Mutating a minibinder against a SWIM-type domain-containing protein

Target, from a Pseudomonadota SWIM-type domain-containing protein: MDEYQYKTTYESINPHRCVFEKAINSRVCSCSRSHRFNLADREGVACNSLPRKERCNHLLTELRKKARFALRRREVSQTLAHADEIKIQNGGMLGLQLQVDQSHTQTVKDIDSLIHRAESQFDGINGFPYSQLMQGIIAYRARSHRHRSRTRKKSKDPVD

Starting minibinder, 89 residues: SRREIRRRLRRMLRRENDDNDLDDDEIEDVLDDIMDAYDFFLRQYDLSGDGDVTIRNPSADRTEITYDGEDYELEWDDDWGRYRIRRRQ

The two are predicted to dock like this:
Amino acid sequence: MDEYQYKTTYESINPHRCVFEKAINSRVCSCSRSHRFNLADREGVACNSLPRKERCNHLLTELRKKARFALRRREVSQTLAHADEIKIQNGGMLGLQLQVDQSHTQTVKDIDSLIHRAESQFDGINGFPYSQLMQGIIAYRARSHRHRSRTRKKSKDPVD
Amino acid sequence: SRREIRRRLRRMLRRENDDNDLDDDEIEDVLDDIMDAYDFFLRQYDLSGDGDVTIRNPSADRTEITYDGEDYELEWDDDWGRYRIRRRQ
């Protein structure tokens, strides 16, 4: 299956691709409108509502635009682009949760509910507290899925 | 081999990281996404994975892969938020 065939097949079975797919697949975020599926050994995330997917896309577009300046990358590095995207999606959602719920919880249980409540509090997506969301993006540290063969014990200190 | 390719990519990412302050967990997370693209690339071009592979990074925005003498490029797909490997030209 080539790249074109993959994307065409993906869109035929998932016409409303979740734009926060990386956040959901990382297990940091969840969404009450989402469903996960597999295609060609890759996880995909579906949204059950086109209007809600379009709203998420609007927010993510704003986050990406502003994060380009906040992350202060000298050049756009393709080899580090995943690290930036994970900060944008997870750090952005955790930052929004802090502003809406005053919660320091390390997960977002429902992206859809969070954005909806934030729209009410800030009078729409354009009114979101983006300076505070950028702080969340800048501060976010992705965690690799640790397996026995790739990591030492949780401690970095010498043995006693 | 797949393990050797990951090791070479890790070394490349650590050189790129000198100015970016990613920790080891963040580097491995990036590698996981790149290796997904590599696995897909092998399937897309019907490659065994046993070929001779060279990886070069002539600049921060360009990573080149040669597989059995054929040239490919590792790219970030902004629309899909993932890496892809495509034939050059």

Structures and outcomes alike were computed rather than measured, with each mutation's effect inferred from how a model judged the interface.

The site centred on target residues Q78 to A83, flanked by basic residues including K7, R17, K22, R42 and R141. The binder met it with helix 2, part of helix 1, nearby loops, and strands 3 and 4. Each round mutated the best design so far, called the parent, and was compared with it.

In round 1, a quick pass on D29L in helix 2 predicted much weaker binding. The aspartate had hydrogen-bonded to target H82, which a leucine side chain cannot do. Leucine lay against target N25 in a shifted pose, and binder E26 lost its packing on target R141 and A142. The hydrogen bond may have helped position the helix.

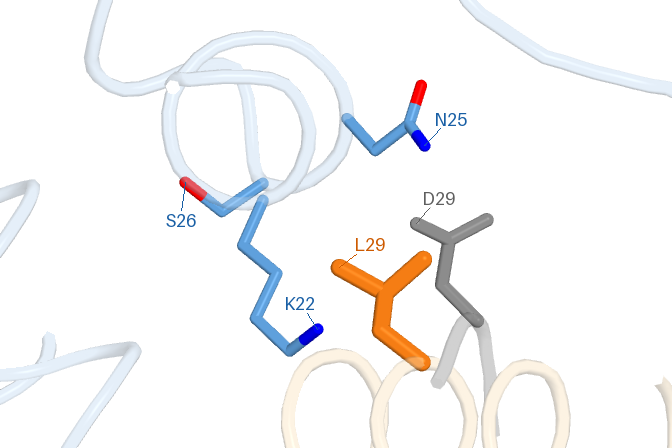
D29L near target K22, N25 and S26, with the old binder laid onto the new pose (old side chain gray, new orange, target blue). These views use one predicted model apiece and draw its polar contacts as dashes; some don't hold up in repeat predictions, and the text doesn't count them.

In round 2, the model suggested that E28V, D32N, D33K and Q44N, all in helix 2, left affinity far lower. No reliable pose emerged. Binder D33 had formed a salt bridge with target K22, so a lysine there might have been repelled, but its effect could not be separated from the others.

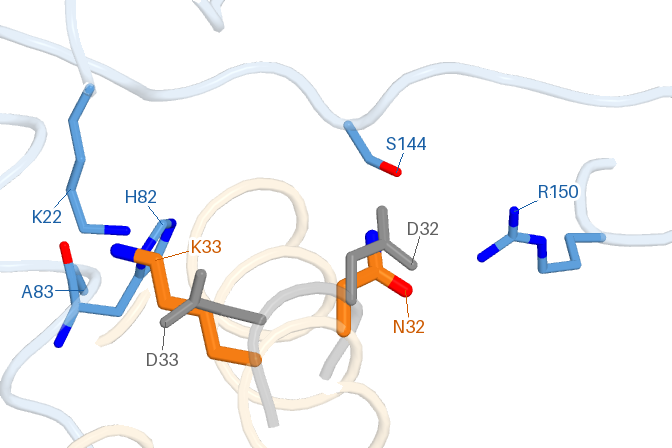
D33K and D32N laid onto the parent's pose, near target K22, H82 and S144.

When L22H was introduced in round 3, the predicted verdict for binding was essentially no change. In the loop before helix 2, histidine kept leucine's contact with target A83 and also reached K87. The added contact brought no clear benefit, and the starting design remained the parent.

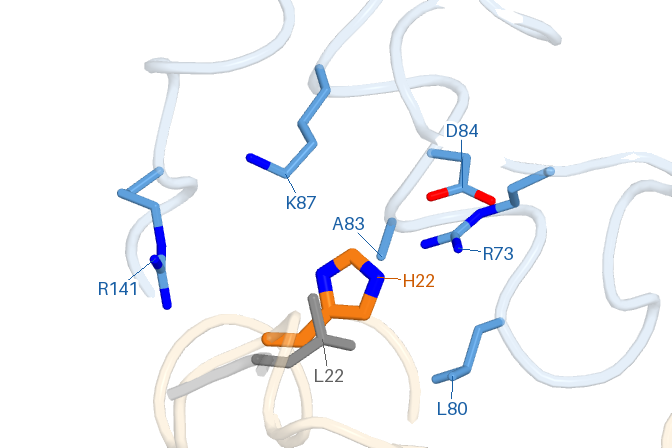
L22H near target L80, A83 and K87.

A first look at round 4's D21R, E75D, W80F and Y83M predicted a large loss of binding, and the binder could not be placed with confidence. In the parent, W80 had nestled against target K7, Y10, E11 and R17, while Y83 hydrogen-bonded to the target backbone. Shrinking one ring and removing the other, along with its hydroxyl, plausibly hurt, though neither was tested alone.

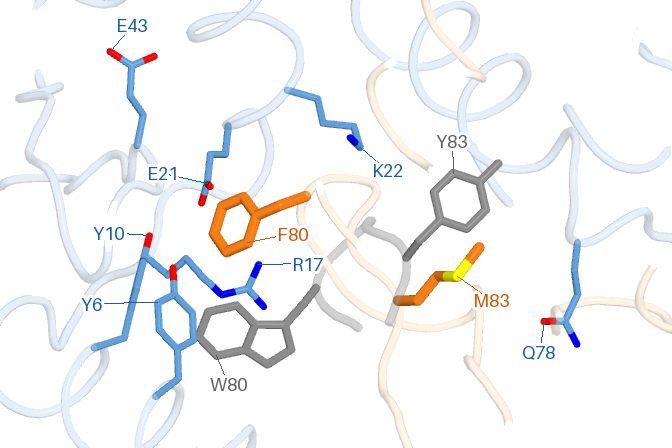
W80F and Y83M laid onto the parent's pose, near target Y10, R17 and Q78.

For round 5, the model suggested that D19N, at the end of helix 1, left affinity higher. Neither residue touched the target consistently, so direct contacts did not explain the gain. Elsewhere, binder E16 and T63 engaged target T79 as binder M12 released it, hinting at an indirect effect. This variant became the parent.

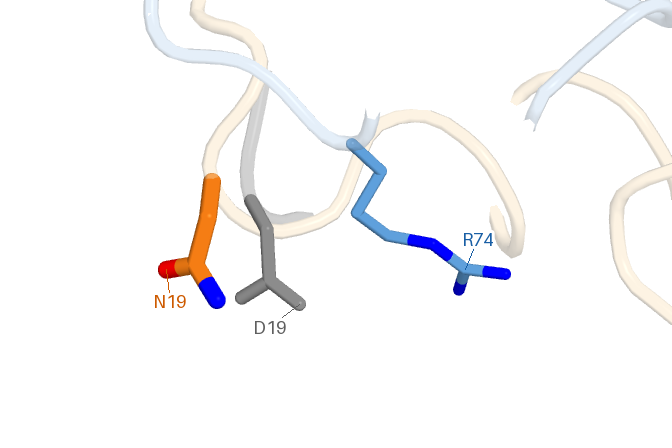
D19N near target R74.

With L13S in helix 1, round 6's computed verdict was severe impairment. Leucine had rested on target T79, which the small, polar serine only grazed. Binder E16 and N20 also lost their packing on target T79 and L80, respectively, suggesting that leucine's bulk supported this whole patch.

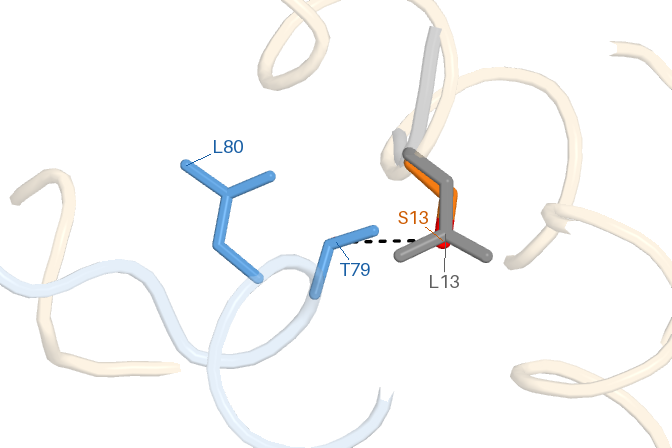
L13S near target T79 and L80.

In round 7, a quick pass on D29F predicted far weaker binding. The ring packed against target H82, I86 and A142 but gave up aspartate's hydrogen bond to H82. Together with D29L, this suggested that hydrophobic contact was a poor substitute for a small, acidic hydrogen-bond acceptor here.

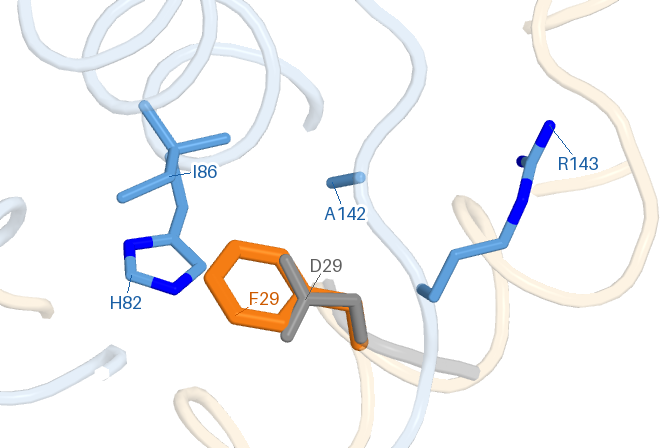
D29F near target H82, I86 and A142.

The model suggested in round 8 that I34L, in helix 2, lowered affinity sharply. Isoleucine had only brushed target T79, and leucine made no lasting contact, too small a difference to explain the drop. Binder E16 and T63 both lost their hold on target T79, so the altered branching may have disturbed the binder's own packing.

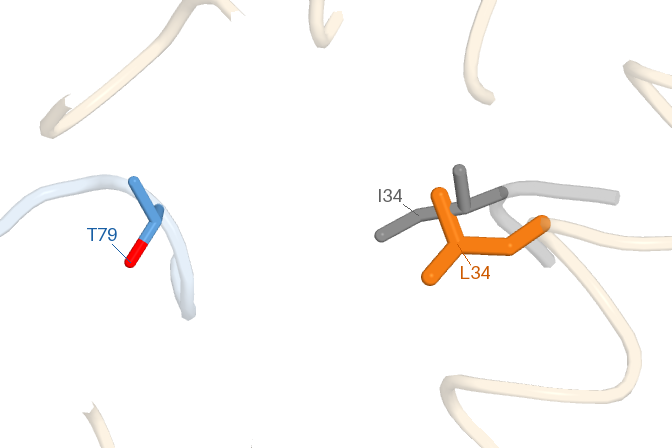
I34L near target T79.

When V30L entered helix 2 in round 9, the predicted verdict was much poorer binding. Valine had fitted against target H82 and A83, whereas leucine met L80, and binder D29 lost its hydrogen bond to target H82. The longer side chain probably did not fit the space valine had filled.

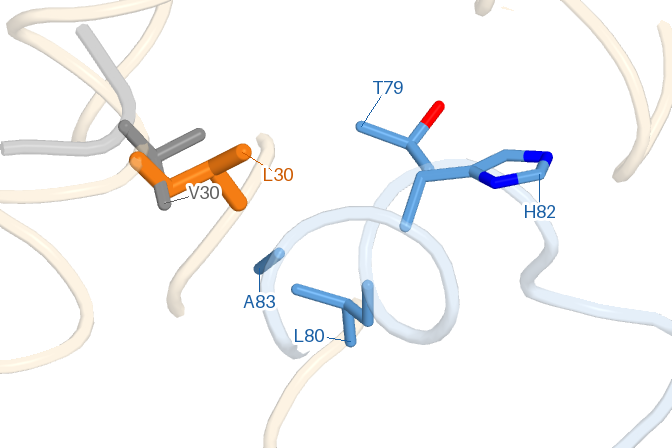
V30L near target L80, H82 and A83.

A check of D33T, A60S, W76M and R84K in round 10 predicted a steep fall in binding, with no dependable pose. The set removed the charge that paired with target K22, as well as the broad strand 3 ring that lay on target K22, Q78, A81, H82 and E85. Either loss could have mattered, but neither was isolated.

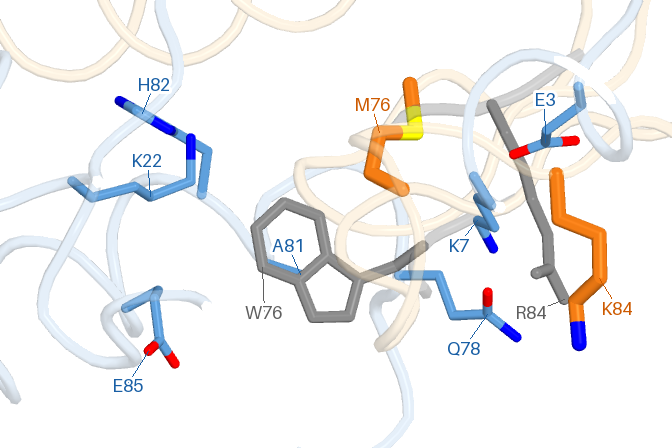
W76M and R84K laid onto the parent's pose, near target K7, K22, Q78 and H82.

In round 11, the model suggested that R43A, late in helix 2, left affinity lower. Arginine had hydrogen-bonded to the backbone of target A40, and alanine's side chain has neither the reach nor a donor for that. A new bond from binder Q44 to the backbone of target E3 apparently did not compensate. The parent still carried only D19N.

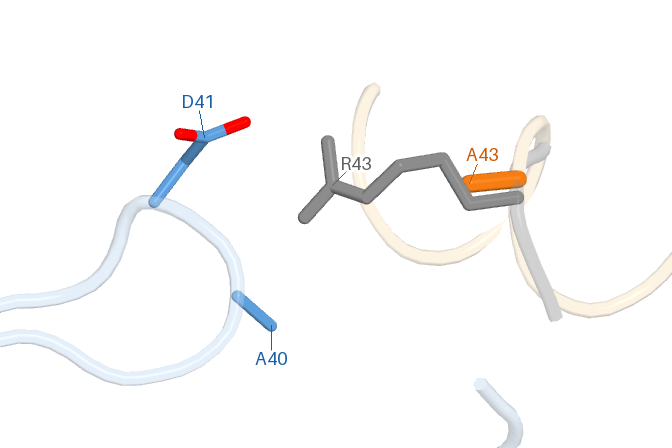
R43A near target A40 and D41.

With G81Q in strand 4, round 12's predicted verdict for binding was improvement. Glutamine kept glycine's backbone hydrogen bond to target K22 and added packing on target E85, which binder W76 relinquished. A long polar side chain plausibly suited these charged surroundings, although contacts also changed elsewhere. G81Q was carried forward.

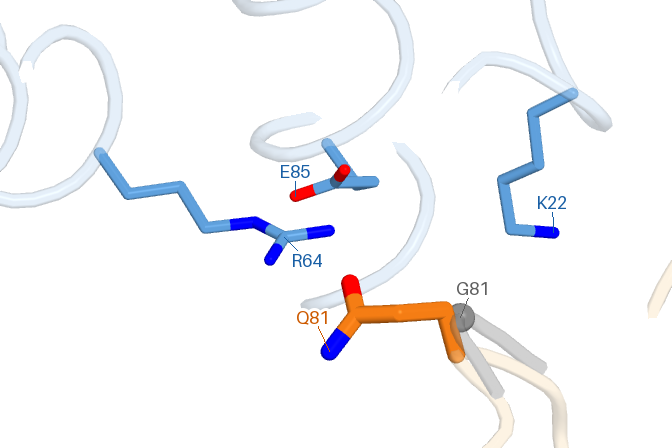
G81Q near target K22, R64 and E85.

In round 13, a quick pass on N19D, D46G, Q81I and R82W predicted much weaker binding, and the pose moved. Tryptophan at 82 still touched target R42 but lost arginine's salt bridge to E21 and hydrogen bond to Y6. Isoleucine at 81 packed on target K22 instead of E85, N19D undid an earlier gain, and position 46 stayed clear of the target. Several of these mutations could have contributed.

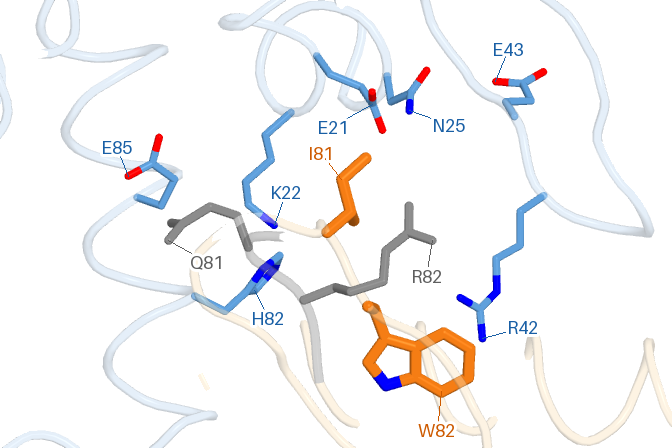
R82W and Q81I near target E21, K22, R42 and E85.

For round 14, the model suggested that E16I, D33E, D36R and N57Q raised affinity. Isoleucine in helix 1 dropped glutamate's hydrogen bond to target S77 but stayed on T79 and L80, perhaps a better match for their nonpolar groups. Binder E33 preserved the salt bridge to target K22, D36R gave up the one to target R42, and binder Q57 just skimmed target T79. Binder D61 and W76 regained backbone hydrogen bonds to target Q78. No single mutation could be credited, and all four joined the parent.

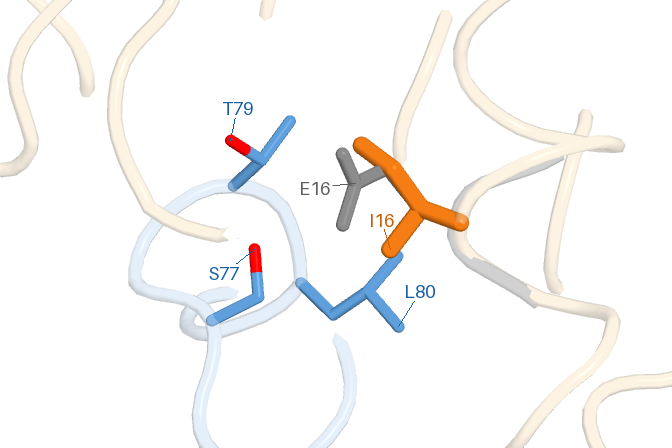
E16I near target S77, T79 and L80.

When D79W was introduced between strands 3 and 4 in round 15, predicted binding stayed about level. The backbone hydrogen bond to target R17 survived and the ring leaned on target K7, but binder D77 lost its salt bridge to that lysine. Gains and losses may have cancelled, and the parent was retained.

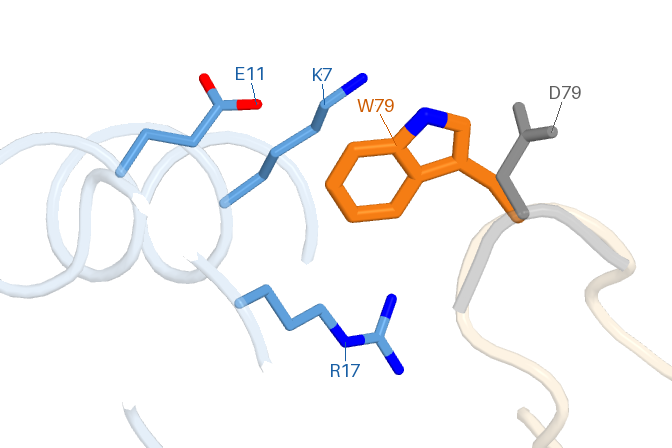
D79W near target K7, E11 and R17.

The best design came from round 14 and carried E16I, D19N, D33E, D36R, N57Q and G81Q. Its interface was modelled with confidence, and its predicted binding was far better than that of the start.

Final sequence: SRREIRRRLRRMLRRINDNNDLDDDEIEDVLDEIMRAYDFFLRQYDLSGDGDVTIRQPSADRTEITYDGEDYELEWDDDWQRYRIRRRQ

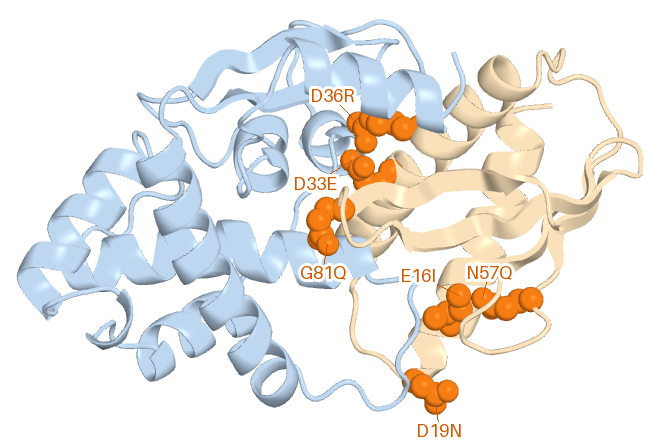
The whole final complex, with the target pale blue, the binder pale orange and side chains that differ from the start as orange spheres.

The predictions favored a binder that covered target T79 to A83 with closely fitted hydrophobic side chains: leucine at 13, valine at 30 and, as part of a combined change, isoleucine at 16, with I34 apparently in support. Binder W76, W80 and Y83 supplied broad aromatic contact, though they were only replaced alongside other residues.

Around that centre, the predictions favored polar partners: aspartate at 29 for target H82, an acid at 33 for target K22, arginine at 43 for the backbone of target A40, glutamine at 81 for target E85 and arginine at 82 for target E21. The evidence for 33 and 82 came only from combined mutations. Asparagine was preferred to aspartate at 19, while 22 and 79 each tolerated a substitution. The changes to avoid were hydrophobic replacements at 29, shortening 13 to serine or 43 to alanine, and seemingly conservative swaps to leucine at 30 or 34.